# Substitutions in a nanobody against a Streptomyces I36 protein

The target was a peptidase inhibitor family I36 protein from Streptomyces.

Target sequence: MTSIKIRTFAVALATIGATTLTASSAQAAQQGYDCDTGYVCFYSGPNGTGTRCAWLVDDPDWQGGNIQCNAFSVPRSIYNMGVAGYPDHIAYYQETDYVNRKGCTAPGQYGNLAGTYSIRSHKWHRSC

Starting nanobody, numbered sequentially along the chain: EVQLVESGGGLVQAGGSLRLSCVASGITIRDHILAWYRQPPGNERDWVATIYKDILRYADSVKGRFTVSRDNAKNTLYLQMNSLEPEDTATYYCWDRQTDIWGQGTLVTVSS

Predicted starting complex, target first:
């Protein structure tokens, strides 16, 4: 049985030092991103490549406490698959306990990060 | 008004079991992303377990000993804790991601 592929083009262009596209999940998968509904996913490589870390909830310390994922400290890309109607924006921070915010993504956003800073925590918010 | 209320904590010997409950009111918790966290004395609040639909996630320190579950008819989240160890001593909190509401916590003390 042949599946019909629906292709959507993203138009959003990134901020300083990063390129962030707003696209459907099909467009993100075509670009190489893999992230399940409800999660935020960070990747050790650009364009959704490398090792993936995925979270459903907040993490006040990627490297401490009960580890949810600590495979890398300097993420190179991100895909936010947050559920609409929840706090569905992801802020990420250089320090533990949501200190020194480095960026924020809306649901459906994916793209490369600068790769010049470590991230130690993230938190779900209703807006950026 | 949305509330989450934990209960079931107490003093237990190492190797014992407890079942914690988190009763929700003001919301229906079906299809919510729900989690248990714990705060050991003098330490930061740590993630323990998450439930979303049929997805269950556990911290490595509790995997195989703790089970998270939900009873939609009773609007209640559970944490079954078996083979308890002194390092499990903490105040346990439930959390609902959709509302960003925490419960007030229930204390679990595991004696050696």
């Amino acid at each position: 049985m042949t599946s019909i592929k629906i292709r959507t083009f993203a138009v959003a262009l990134a901020t300083i030092g990063a390129t962030t596209l707003t696209a459907s999940s099909a467009q993100a998968a075509q670009q190489g991103y893999d992230c399940d509904t409800g999660y935020v996913c960070f990747y050790s490589g650009p364009n959704g490549t490398g090792t993936r870390c995925a979270w459903l909830v907040d993490d006040p310390d990627w490297q401490g406490g009960n580890i949810q994922c600590n495979a890398f400290s300097v993420p190179r890309s991100i895909y936010n698959m947050g559920v609409a109607g929840y706090p569905d924006h992801i802020a990420y921070y250089q320090e533990t306990d949501y200190v020194n915010r480095k960026g924020c993504t809306a649901p459906g956003q994916y793209g490369n990060l600068a790769g010049t800073y470590s991230i130690r925590s993230h938190k779900w918010h209703r807006s950026c | 008004e949305v509330q989450l209320v934990e209960s079931g904590g107490g003093l237990v010997q190492a190797g014992g079991s407890l079942r914690l409950s988190c009763v929700a009111s003001g919301i229906t918790i079906r299809d919510h992303i729900l989690a248990w966290y714990r705060q050991p004395p003098g330490n930061e609040r740590d993630w323990v377990a998450t439930i979303y639909k049929d997805i269950l996630r556990y911290a490595d320190s509790v995997k195989g000993r703790f089970t998270v579950s939900r009873d939609n008819a009773k609007n209640t989240l559970y944490l079954q804790m078996n083979s308890l160890e002194p390092e499990d001593t903490a105040t346990y909190y439930c959390w609902d991601r959709q509302t960003d509401i925490w419960g007030q916590g229930t204390l679990v003390t595991v004696s050696s």

All structures and binding effects here were computed predictions rather than measurements.

## 1. T50→S + R97→K

Under T50→S + R97→K, predicted binding was worse. In the starting binder, T50 in CDR2 rested against target L56. R97 in CDR3 hydrogen-bonded to the backbone of target G38 and L56 and packed against Y86 and W124. The mutant could not be placed reliably, and the effects of its two substitutions could not be separated. The starting design remained the running best.

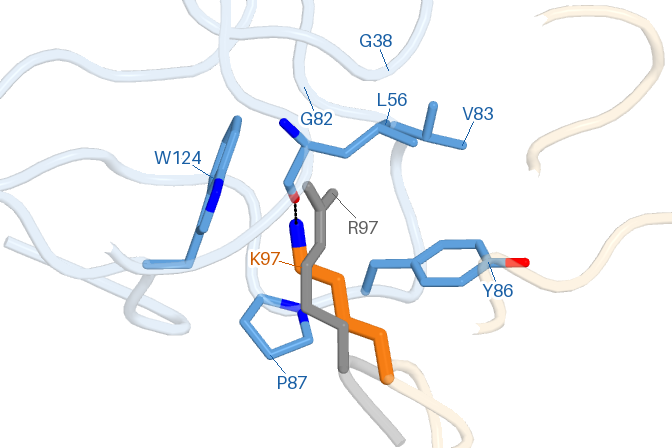
R97→K near target G38, L56, Y86 and W124, with the old side chain gray, the new one orange and target residues blue. These views use one predicted model apiece and draw its polar contacts as dashes; some don't hold up in repeat predictions, and the text doesn't count them.

## 2. R97→K

Binding-wise, the R97→K mutant was predicted to be impaired. Its position on the target was uncertain. Lysine keeps the positive charge but lacks arginine's broad array of hydrogen-bond donors, which may have mattered in this background.

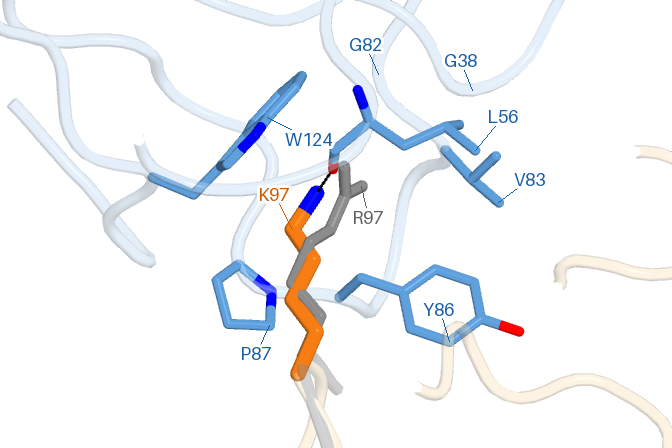
R97→K near target G38, L56, Y86 and W124.

## 3. L34→V

The modelled complex with L34→V was likely looser than with the running best. Binder L34, in CDR1, had no consistent contact with the target, and the mutant had no dependable binding arrangement. Direct contacts did not explain the loss.

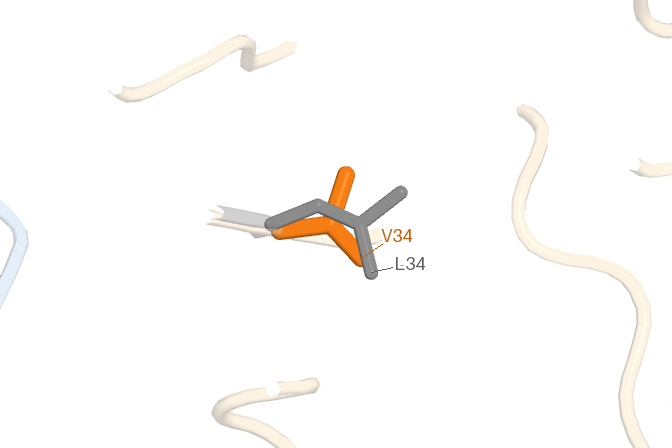
L34→V, with no target residue close enough to draw.

## 4. R97→G

The R97→G mutant was predicted to bind the target far worse. No reliable complex emerged. Glycine removed the side chain that had reached target G38, L56, Y86 and W124, presumably sacrificing both hydrogen bonding and packing.

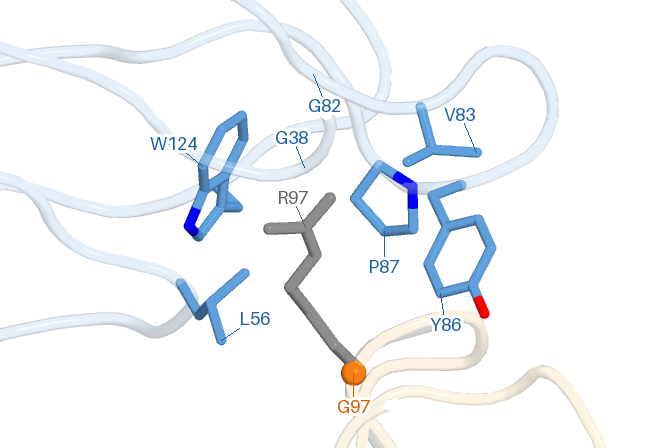
R97→G laid onto the earlier design's pose, near target G38, L56, Y86 and W124.

## 5. H32→Y

Put simply, H32→Y made this binder stick less tightly in the prediction. Binder H32, in CDR1, only grazed target Y86, and the tyrosine mutant's placement was unresolved. So slight a contact offered little explanation.

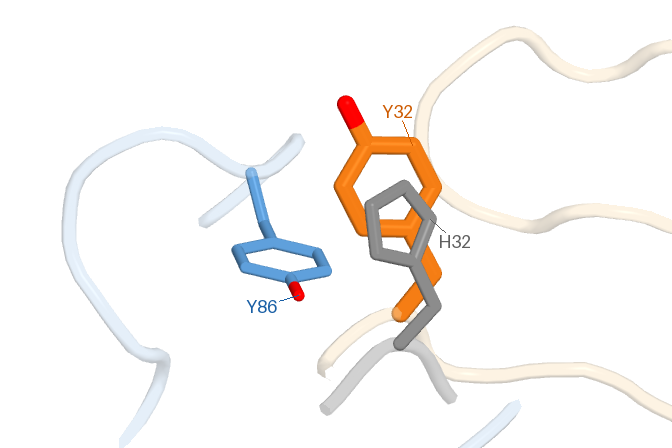
H32→Y beside target Y86.

## 6. R57→E

Under R57→E, predicted binding was better. Binder R57, in CDR2, had merely brushed target Y39, A54 and Q68. Glutamate packed against Y39 and hydrogen-bonded to it, plausibly because a carboxylate is a good acceptor for a tyrosine hydroxyl.

Elsewhere, binder T50 gained packing on target V57, while binder S61 lost its hydrogen bond to target N66 and binder R97 its packing on target Y86. This mutant became the running best.

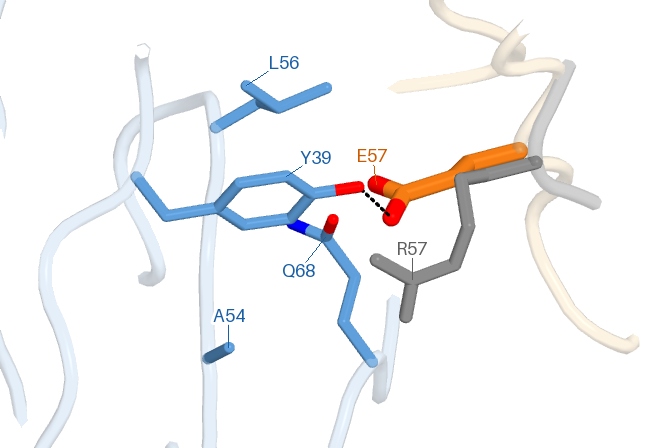
R57→E near target Y39, A54, L56 and Q68.

## 7. R97→Y

Binding-wise, the R97→Y mutant was predicted to be severely impaired. Binder R97 had still bonded to the backbone of target G38 and L56 and leaned on W124. With tyrosine, the binder could not be positioned with confidence. A rigid, neutral ring was probably a poor substitute for a flexible, positive donor.

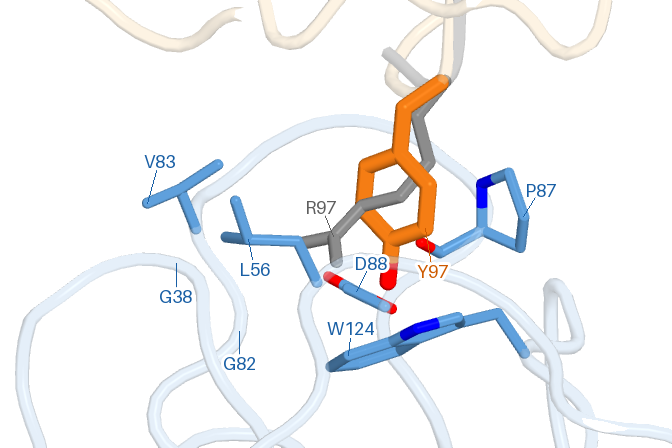
R97→Y laid onto the earlier design's pose, near target G38, L56, P87 and W124.

## 8. R97→E

The modelled complex with R97→E was likely much looser than with the running best. Its geometry was uncertain. Backbone carbonyls, the likely partners at target G38 and L56, need hydrogen-bond donors, and a charged glutamate side chain supplies none.

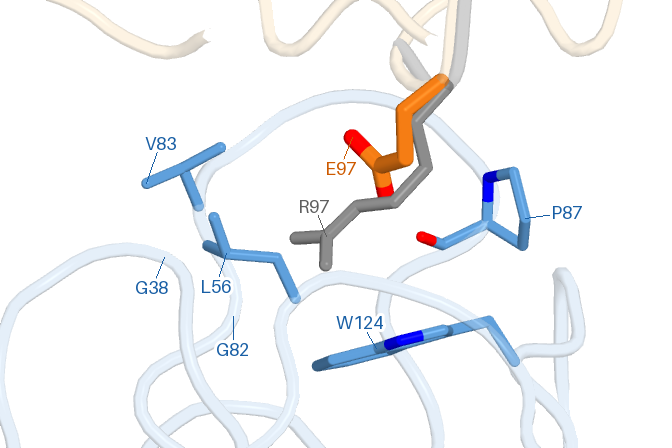
R97→E laid onto the earlier design's pose, near target G38, L56 and W124.

## 9. Q98→M

The Q98→M mutant was predicted to bind the target far better. In the running best, Q98 in CDR3 made a backbone-to-backbone hydrogen bond with target Y86. Methionine instead packed on target G85 and Y86, and its backbone bonded to target R126. A long nonpolar side chain probably suited this aromatic loop surface.

At target N66, binder S61 regained its hydrogen bond and binder D46 lost one. The running best now carried R57→E + Q98→M.

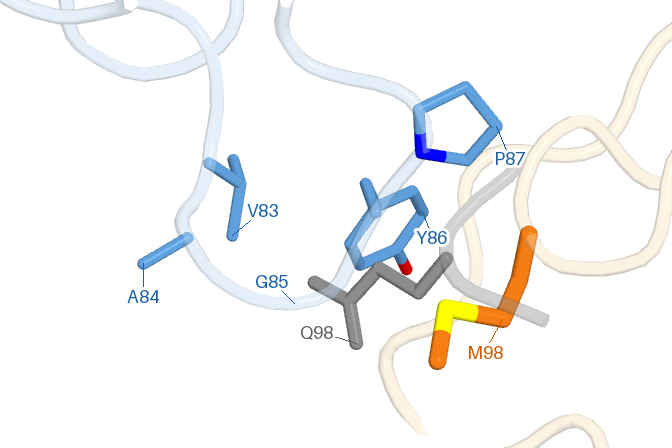
Q98→M near target G85, Y86 and P87.

## 10. D31→N + R97→N

Put simply, D31→N + R97→N made this binder stick far less tightly in the prediction. Binder D31, in CDR1, had bonded through its backbone to target Y86, while binder R97 had bonded to the backbone of target G38, L56 and P87. The mutant had no trustworthy placement. Short, neutral asparagine may have failed to replace arginine, although neither substitution was tested alone.

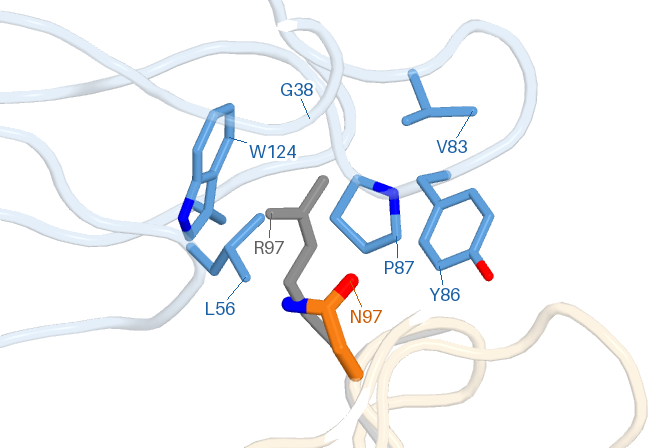
R97→N laid onto the earlier design's pose, near target G38, L56, P87 and W124.

## 11. Y52→V

Under Y52→V, predicted binding was far worse. Binder Y52, in CDR2, had packed against target L56, and the valine mutant settled into no clear arrangement. Valine is hydrophobic but much smaller, suggesting that this contact needed the reach or flat face of a ring.

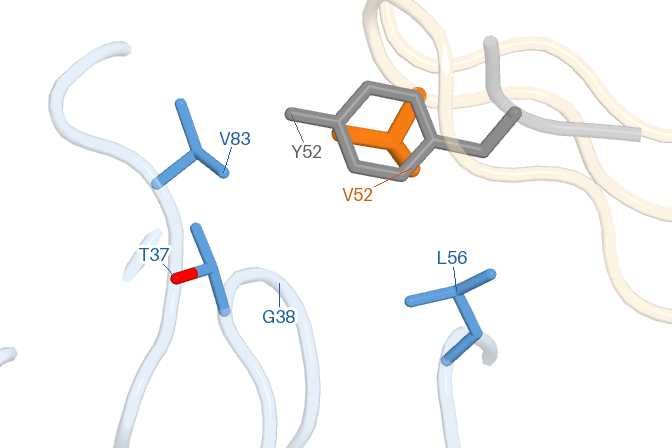
Y52→V near target T37, G38, L56 and V83.

## 12. A59→E

Binding-wise, the A59→E mutant was predicted to be impaired. Both alanine and glutamate at this CDR2 position packed on target N66. However, hydrogen bonds from binder E57 to target Q68 and from binder S61 to target N66 disappeared. The larger, charged side chain may have disturbed its neighbours.

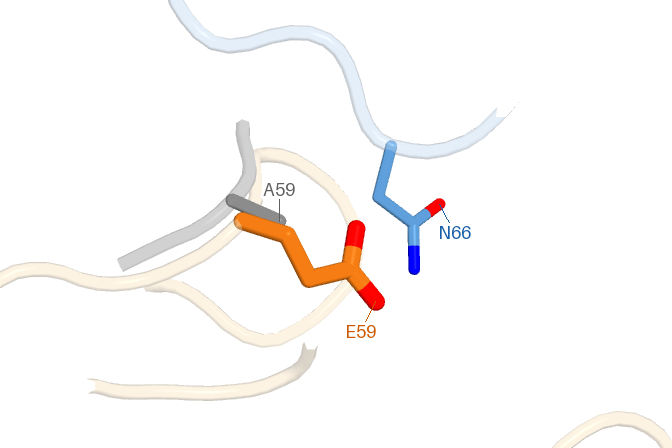
A59→E beside target N66.

## 13. Y52→F + R97→K

The modelled complex with Y52→F + R97→K was likely tighter than with the running best. Binder F52 kept the ring packing on target L56. Binder K97 retained the bond to the target's L56 backbone and the packing on W124, lost the bonds to G38 and P87, and added packing on Y86. Binder E57 lost its bond to target Q68.

R97→K alone had hurt the starting design, so its effect may have depended on the surrounding sequence. Neither substitution was isolated in this background, and neither could take the credit. Both entered the running best.

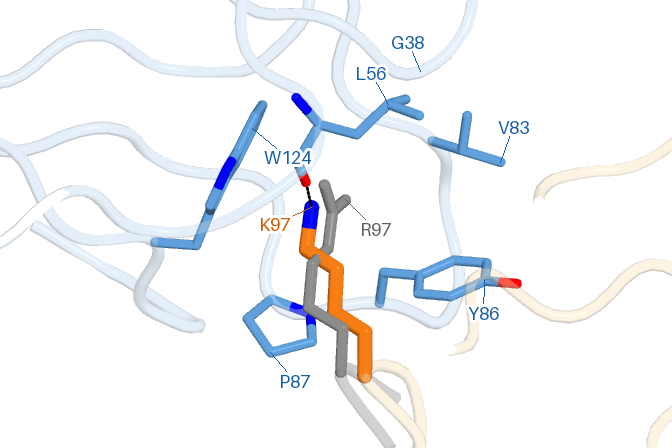
R97→K near target G38, L56, Y86, P87 and W124.

## 14. I33→L + K97→E

The I33→L + K97→E mutant was predicted to bind the target far worse. Binder I33, in CDR1, had packed on target L56 and Y86 and bonded to Y86 through its backbone. Binder K97 had contacted the same pair and target W124. No dependable complex was obtained. Charge reversal was a plausible cause, given mutant 8, but leucine's share was unknown.

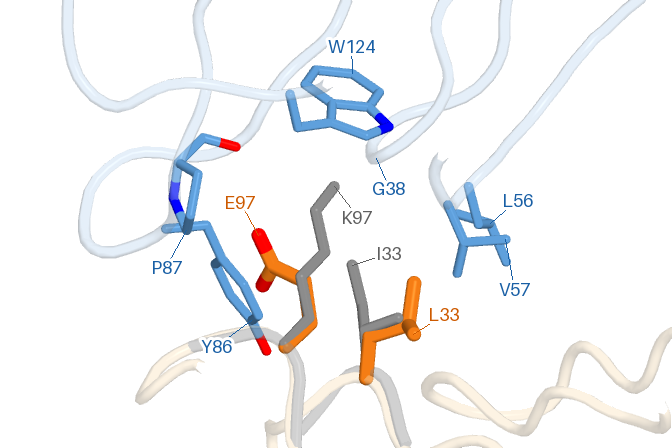
K97→E + I33→L laid onto the earlier design's pose, near target L56, Y86 and W124.

## 15. I33→P + W95→M

Put simply, I33→P + W95→M made this binder stick far less tightly in the prediction. Its placement was unreliable. Proline lacks a backbone NH and could have broken binder I33's bond to target Y86. Methionine removed the large CDR3 ring that had rested on target V57. Either or both could have been responsible.

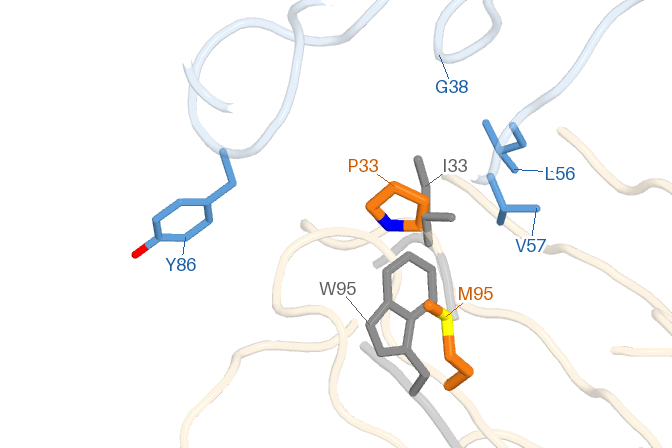
I33→P + W95→M near target L56, V57 and Y86.

## 16. M98→T

Under M98→T, predicted binding was far worse. Binder M98 had packed on target Y86 and bonded through its backbone to R126, whereas threonine only skimmed Y86 and P87. Binder I33's bond and K97's packing with target Y86 also vanished, although K97 gained a bond to the target's P87 backbone. Short, branched threonine apparently could not sustain the contacts around Y86.

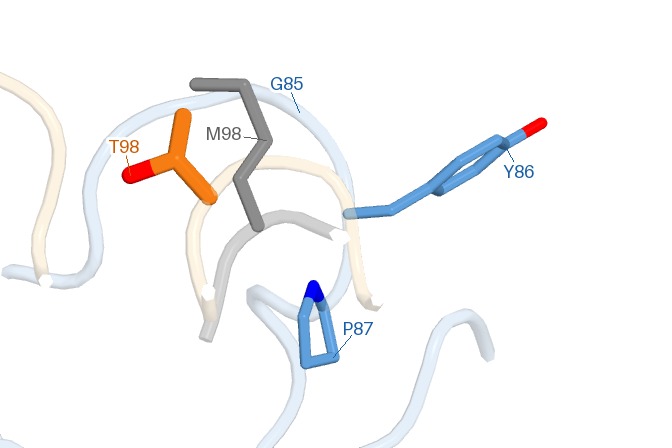
M98→T near target G85, Y86 and P87.

## 17. H32→Y

Binding-wise, the H32→Y mutant was again predicted to be impaired. Tyrosine, like histidine, only grazed target Y86, while neighbouring binder I33 lost its packing on target L56. The larger ring may have shifted CDR1 without adding a useful contact.

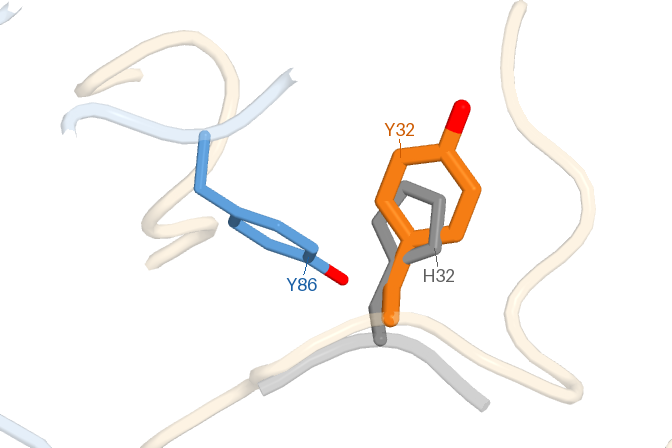
H32→Y beside target Y86.

## The resulting design and the target's preferences

The overall best was mutant 13, carrying Y52→F + R57→E + R97→K + Q98→M. It was predicted to bind far better than the starting design, with a confidently modelled interface.

Final sequence: EVQLVESGGGLVQAGGSLRLSCVASGITIRDHILAWYRQPPGNERDWVATIFKDILEYADSVKGRFTVSRDNAKNTLYLQMNSLEPEDTATYYCWDKMTDIWGQGTLVTVSS

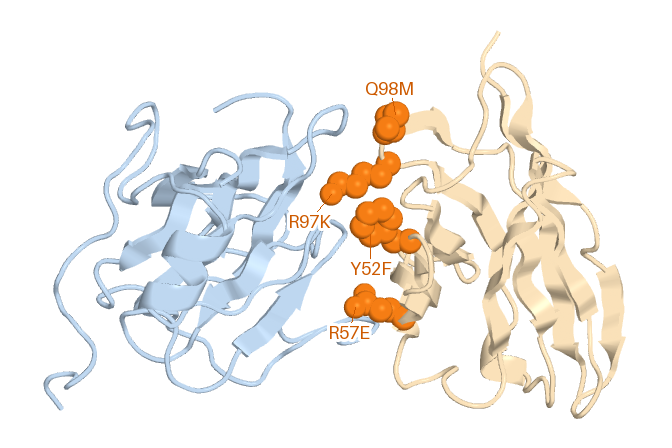
The final complex, with the target pale blue, the binder pale orange and side chains that differ from the start as orange spheres.

The predictions favored nonpolar packing around target L56 and Y86. Binder I33 bridged the two, T50 and an aromatic ring at 52 covered L56, and a long nonpolar side chain at 98 lay against Y86. Binder W95 rested on target V57.

Among polar contacts, they favored a long, positive hydrogen-bond donor at binder position 97, reaching the target's L56 backbone beside W124, with the choice of arginine or lysine apparently depending on context. They also favored glutamate at binder position 57 beside target Y39, and small alanine at 59, where binder D46, W47 and S61 bonded to target N66.

The predictions argued against neutral or acidic residues at binder position 97, short branched side chains at 52 or 98, tyrosine at 32, valine at 34 and glutamate at 59.